Student: A tyrosine on a helix sits in the middle of this site, with several nanobody residues gathered around it. The target is a DUF465 domain-containing protein from a Nitrospirota bacterium.

Target sequence: MNIDDDPELINYVRGVDEEYRKIERLHHKLDEYLKKMEGRYLTPDEEVQKKNMQKDKLIKKDRMMQILRDYKVKMKSE

Starting nanobody: QVQLVESGGGLVQAGGSLRLSCAASGSIFSKSISGWYRQAPGKQRELVAAIASNGKIVYADSVKGRFTLSRDNAKNTVYLQMNSLKPEDTAVYYCNVLRDRSYWGQGTQVTVSS

Backbone model:
């Protein structure tokens, strides 16, 4: 099920779910930092840091999607 | 097919009030998230207020304390009471019902003059 195509659900969940807001904020911060690394020379330590942040961003996205799926399941069951 | 009938928009002076109504065909609110969005010229459509079937309501920060969303399940209607209106509230207001997909009303214009 593709929840990313359901912006009205996202708007509601963002308004009522503190965990969703926290994870979304952290995901946004990671995305901003990764964008600042684009086109720049990176040291070996910075390359490792970049990979770790990319992994963390994916984990946070997966968690946000799980929260949205849980809300959608609740709607169907009442 | 869900049909949404909006009413209550209009022109009002700053500080005034309006009450929007959205009547839906059939009994759709028991399994839905429903409420209101608005779109001002040149801006993205934004959530104003929404209520889930369990009664939990969310409001946009910009309207908290001034707008009240309510639902009358017997009439299949949601209401938006808008008090202390500001020129910044000027927009087309759309009723929205989210079930298997989003359903939208045609929109009603709210204009707040200074």
């Amino acid at each position: 099920m593709n929840i990313d195509d359901d912006p009205e659900l996202i708007n509601y969940v963002r308004g009522v779910d503190e965990e969703y807001r926290k994870i979304e904020r952290l995901h946004h911060k990671l995305d901003e930092y990764l964008k600042k690394m684009e086109g720049r020379y990176l040291t070996p330590d910075e390359e490792v840091q970049k990979k770790n942040m990319q992994k963390d961003k994916l984990i946070k996205k997966d968690r946000m999607m799980q929260i949205l799926r849980d809300y959608k399941v609740k709607m169907k069951s009442e | 097919q869900v049909q949404l009938v909006e009413s209550g928009g209009g022109l009002v002076q700053a500080g005034g009030s309006l009450r929007l109504s959205c009547a839906a065909s059939g009994s759709i609110f028991s399994k839905s998230i429903s409420g209101w969005y608005r779109q001002a010229p040149g801006k993205q459509r934004e959530l104003v207020a929404a209520i889930a079937s369990n009664g939990k309501i969310v409001y946009a920060d910009s309207v908290k304390g001034r707008f009240t969303l309510s639902r009358d399940n017997a009439k299949n209607t949601v209401y938006l009471q808008m008090n202390s209106l500001k020129p910044e509230d000027t927009a087309v207001y759309y009723c929205n019902v989210l079930r298997d997909r989003s359903y939208w009303g045609q929109g009603t214009q709210v204009t707040v003059s200074s």

How do they meet?

Tutor: That tyrosine is Tyr12, numbering each chain sequentially rather than by an antibody scheme. The binder's CDR1 and CDR2 loops surround it, while CDR3 and framework residues cover the target's Glu8, Leu9 and Asn11. All structures and outcomes here are computed, and none is confirmed by experiment. Each trial is compared with the parent sequence, the best design up to that point.

Student: The binder's Val58, in CDR2, rests on target Tyr12 and Gly15. What does V58N do?

Tutor: It is predicted to weaken binding. Asn58 keeps those contacts, reaches target Val16 and hydrogen-bonds to the backbone of Asn11. That bond may not repay the cost of fitting a larger, polar group against the helix.

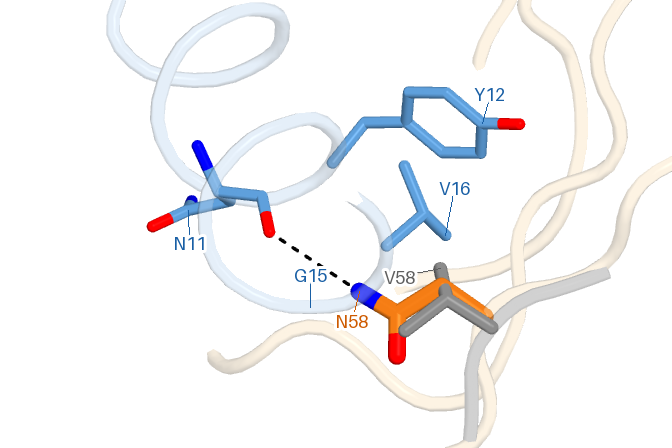
V58N, with the old side chain gray, the new one orange, and target Asn11, Tyr12, Gly15 and Val16 blue. Each close-up shows one of several predicted models, with close polar atoms joined by dashes; the description keeps to bonds found in a majority of the models.

Student: Arg99 in the binder's CDR3 only grazes target Met75. How does R99S fare?

Tutor: It brings a large predicted loss, and the nanobody can no longer be placed reliably. Arginine's faint contact does not explain so big an effect.

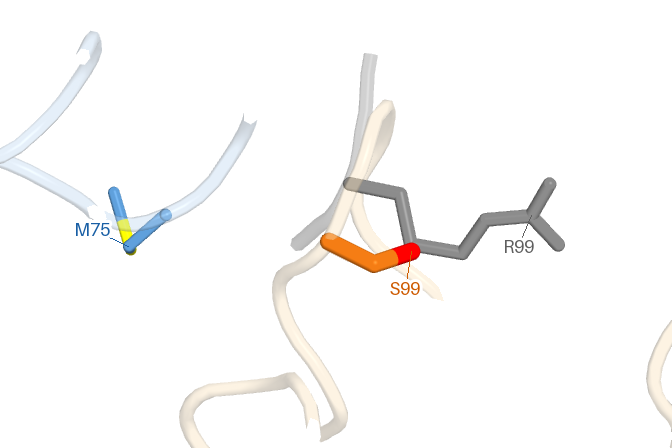
R99S beside target Met75.

Student: What about V58H, at the valine lying on target Tyr12 and Gly15?

Tutor: This variant is expected to be a much weaker binder. No dependable arrangement emerges. Glycine has no side chain and lets a partner approach closely, so there is probably little room for a histidine ring over Gly15.

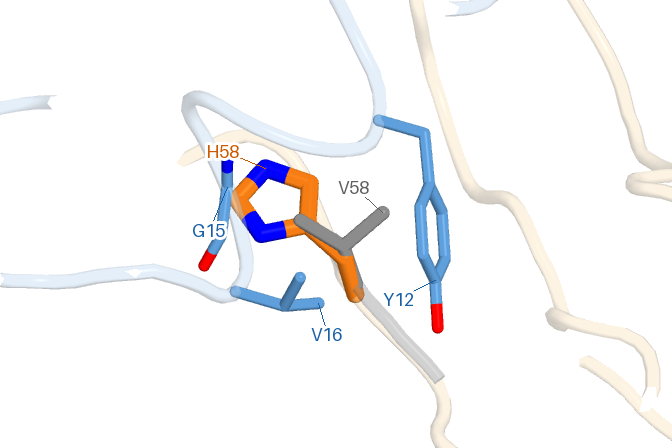
V58H laid onto the parent's pose, with target Tyr12, Gly15 and Val16.

Student: The binder's Ser53, in CDR2, makes no lasting contact with the target. And S53G?

Tutor: Predicted binding is about the same. Glycine has no steady partner either, suggesting that the serine side chain contributes little in this setting.

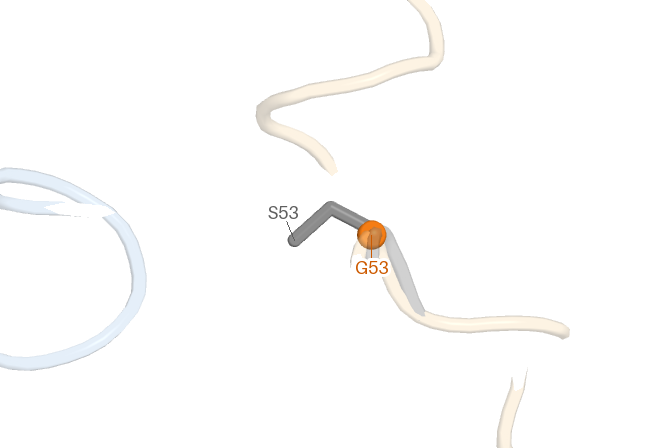
S53G, with no target residue near enough to be drawn.

Student: Ser102 in CDR3 hydrogen-bonds to target Glu8. What happens with S102R?

Tutor: The mutation is expected to hurt badly, and it leaves the binding geometry uncertain. Arginine can pair with glutamate, but the binder's Tyr37, Leu98 and Trp104 already crowd around Glu8. A short hydroxyl may fit where a long charged chain cannot.

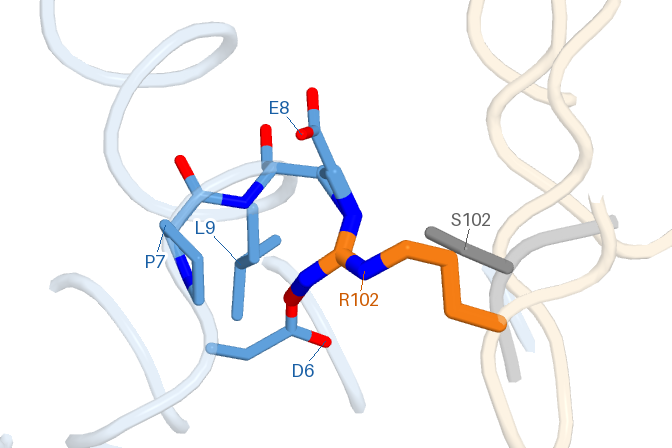
S102R with target Asp6, Pro7, Glu8 and Leu9.

Student: How does V58L do at the contact with target Tyr12 and Gly15?

Tutor: It is predicted to diminish binding, and there is no trustworthy pose to inspect. Leucine is hydrophobic like valine, so extra bulk looks like the problem it shares with asparagine and histidine.

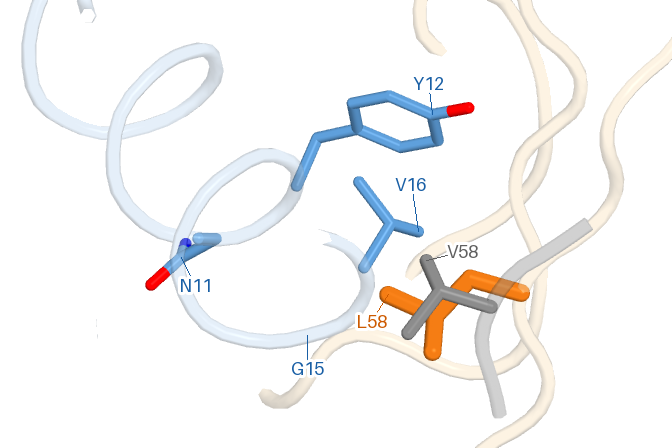
V58L with target Asn11, Tyr12, Gly15 and Val16.

Student: Ile33 in CDR1 lies against target Tyr12 and Met75. What comes of I33L?

Tutor: A predicted loss. Leu33 touches the same residues, but the binder's Leu98 loses its contact with target Glu8. Moving the side chain's branch point may shift how the nanobody sits.

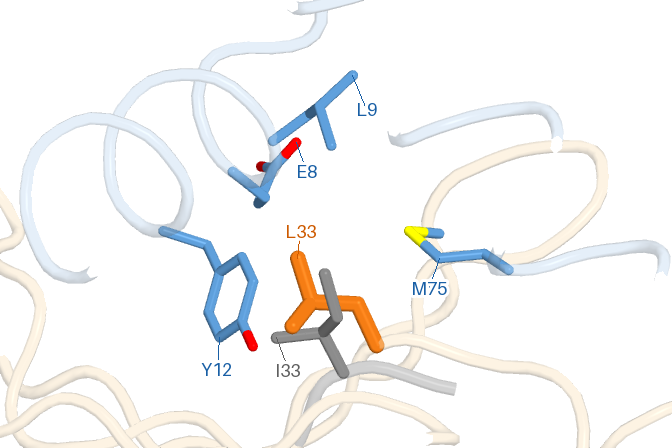
I33L with target Glu8, Leu9, Tyr12 and Met75.

Student: And R99H, replacing the arginine that brushes target Met75?

Tutor: There is essentially no predicted change. His99 only skims target Lys72 and Met75. Histidine may preserve some bulk or loop support that serine lacks, though the contacts cannot settle this.

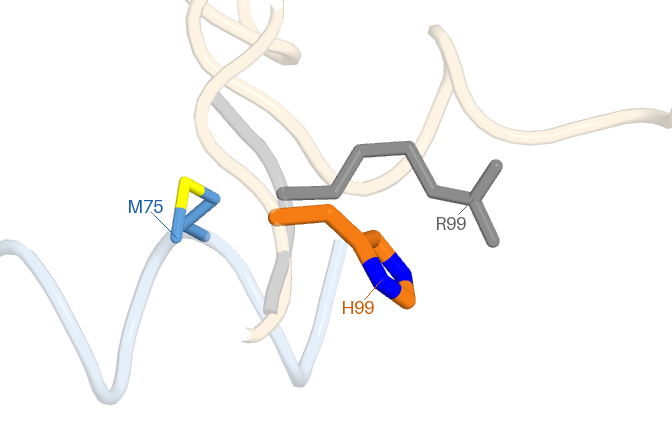
R99H beside target Met75.

Student: Ser30 in CDR1 has no consistent target partner. What does S30N do?

Tutor: Binding is expected to stay level. Asn30 also lacks a steady contact, and although the binder's Val58 now reaches target Val16, that seems to matter little. The parent sequence is still the starting design.

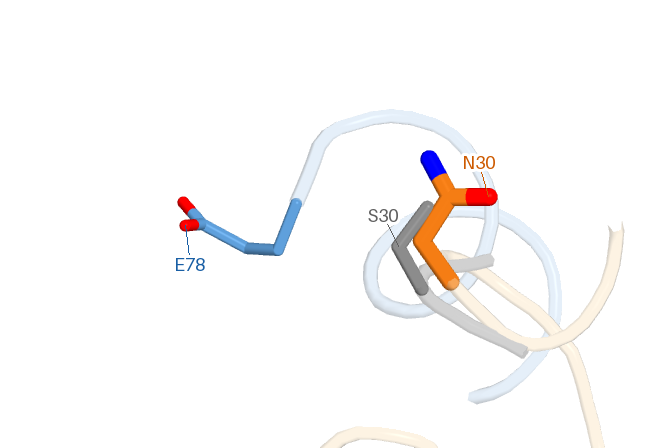
S30N with target Glu78.

Student: What about I33V, at the isoleucine touching target Tyr12 and Met75?

Tutor: It is predicted to weaken binding sharply, and the complex cannot be modelled with confidence. Valine is a carbon shorter, so this position probably needs the longer reach to pack against both residues.

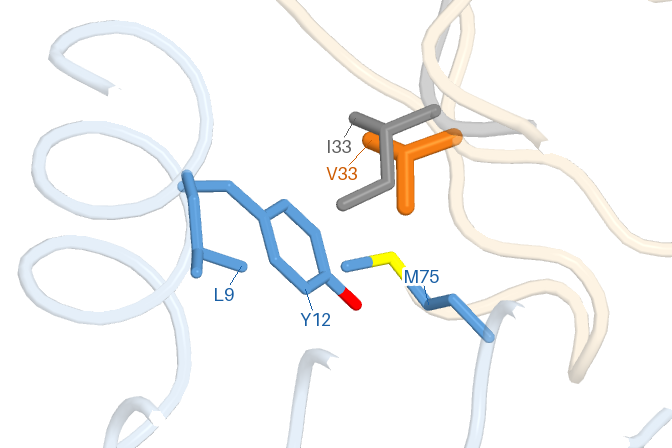
I33V with target Leu9, Tyr12 and Met75.

Student: R99D reverses the charge of the residue grazing target Met75. What follows?

Tutor: A much weaker binder is expected, with no convincing placement on the target. Aspartate and serine are both short and both fare poorly, while histidine is tolerated. Size may therefore matter here, perhaps for the shape of CDR3.

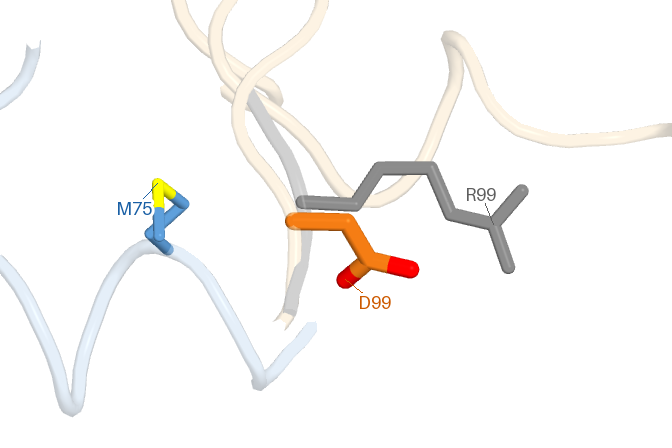
R99D beside target Met75.

Student: Asn54 in CDR2 makes only glancing contact with target Tyr12. How does N54F fare?

Tutor: It is predicted to boost binding, and it becomes part of the parent sequence. Phe54 nestles against target Tyr12, Tyr71, Lys74, Met75 and Glu78. The binder's Ser53 also gains a hydrogen bond to the Met75 backbone, and its Val58 reaches target Val16. The ring likely covers an aromatic, hydrophobic patch that a small amide leaves open.

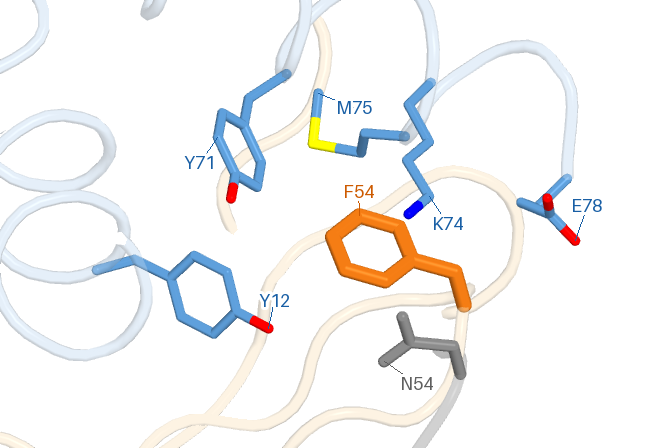
N54F with target Tyr12, Tyr71, Lys74, Met75 and Glu78.

Student: With Phe54 spanning that patch from Tyr12 to Glu78, what does F54W do?

Tutor: Predicted binding hardly moves, so Phe54 stays. Trp54 keeps target Tyr71, Lys74 and Met75 but gives up Tyr12 and Glu78. The binder's Lys31 and Leu98 gain contact with Met75, while its Ser53 loses the hydrogen bond. These changes plausibly cancel.

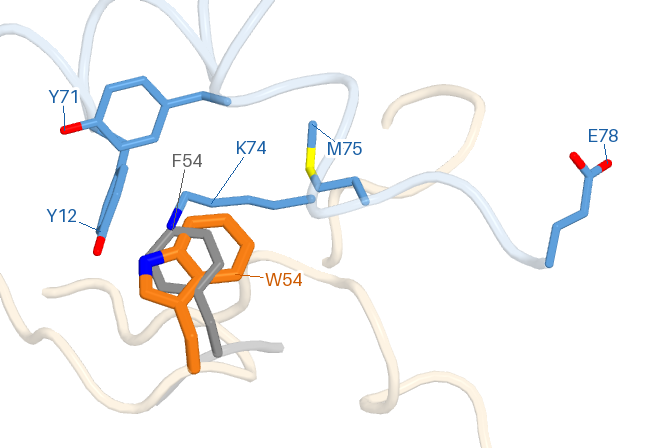
F54W with target Tyr12, Tyr71, Lys74, Met75 and Glu78.

Student: The binder's Val58 now touches target Tyr12, Gly15 and Val16. And V58A?

Tutor: That gives a predicted gain and is carried forward alongside N54F. Ala58 keeps Tyr12 and Gly15 but lets go of Val16, and the binder's Tyr37 gains packing against target Asn11. Since every larger replacement fares worse than valine, a methyl group probably lets the helix settle more comfortably.

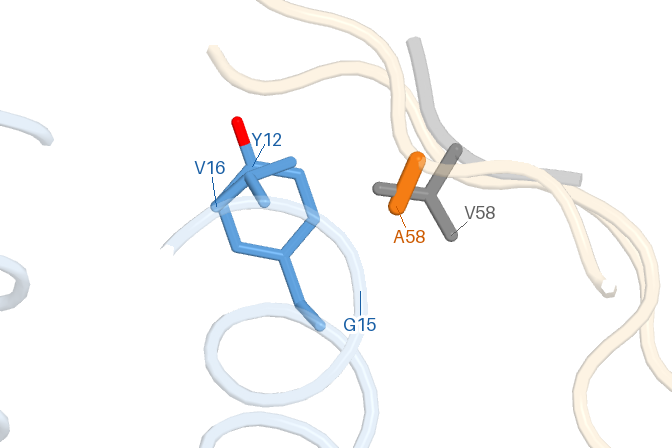
V58A with target Tyr12, Gly15 and Val16.

Student: Asp100 in CDR3 just brushes target Lys76. What is the effect of D100T?

Tutor: It is neutral in the predictions and is not kept. Thr100 has no persistent target contact, which suggests that any attraction between the aspartate and Lys76 is minor.

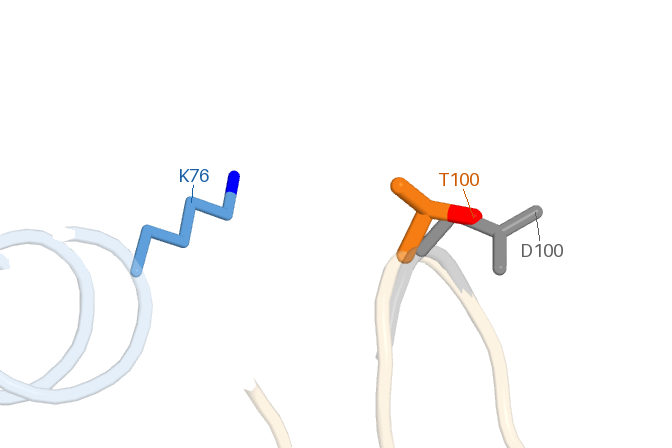
D100T beside target Lys76.

Student: The binder's Ile33 still rests on target Tyr12 and Met75. What does I33L do in this parent sequence?

Tutor: This time, predicted binding is about unchanged, and Ile33 stays. Leu33 holds both contacts, and the binder's Ala52 and Ser53 pick up packing with Met75, while its Tyr37 loses packing with target Asn11. The mutations at 54 and 58 may make leucine's shape easier to accommodate, so a result in one background need not carry over to another.

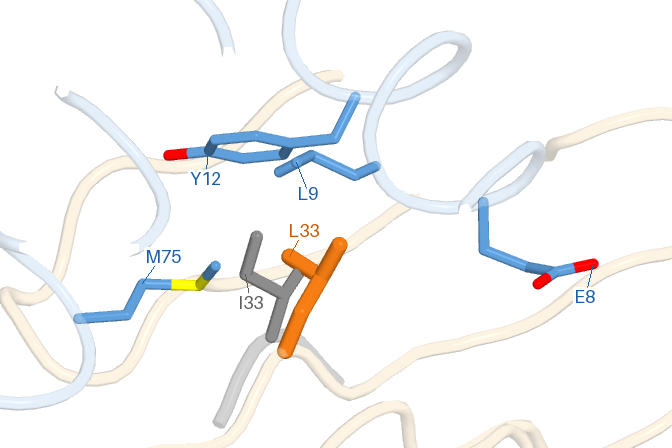
I33L in the N54F/V58A parent, with target Glu8, Leu9, Tyr12 and Met75.

Student: Which design comes out best overall?

Tutor: N54F/V58A is expected to be a far stronger binder than the start, though its modelled interface is only moderately confident.

Final sequence: QVQLVESGGGLVQAGGSLRLSCAASGSIFSKSISGWYRQAPGKQRELVAAIASFGKIAYADSVKGRFTLSRDNAKNTVYLQMNSLKPEDTAVYYCNVLRDRSYWGQGTQVTVSS

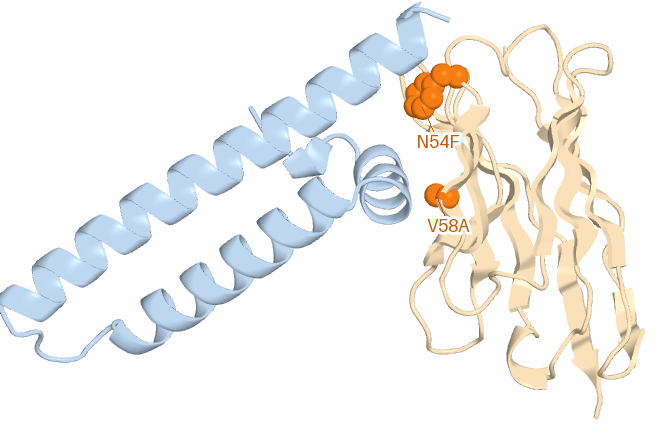
The whole final complex, with the target pale blue, the binder pale orange and the N54F/V58A side chains as orange spheres.

Student: What does this target want from a binder?

Tutor: The predictions favor an aromatic ring at binder position 54, facing target Tyr12, Tyr71, Lys74 and Met75. Phenylalanine suffices, and tryptophan adds nothing clear. At 58, opposite target Gly15, they favor a small side chain, with alanine ahead of valine and with asparagine, leucine and histidine to be avoided. Position 33 needs a hydrophobic side chain that reaches Tyr12 and Met75: isoleucine is the safest, leucine depends on its neighbors, and valine appears too short.

In CDR3, the predictions favor keeping Ser102 for its hydrogen bond to target Glu8 and avoiding arginine there. They accept arginine or histidine at 99 but disfavor serine and aspartate, despite how little that position touches. The binder's Tyr37, Leu47, Ala52, Lys56, Leu98 and Trp104 line the target helix from Glu8 to Val16 in both the starting and final models, although no trial tests alternatives to them.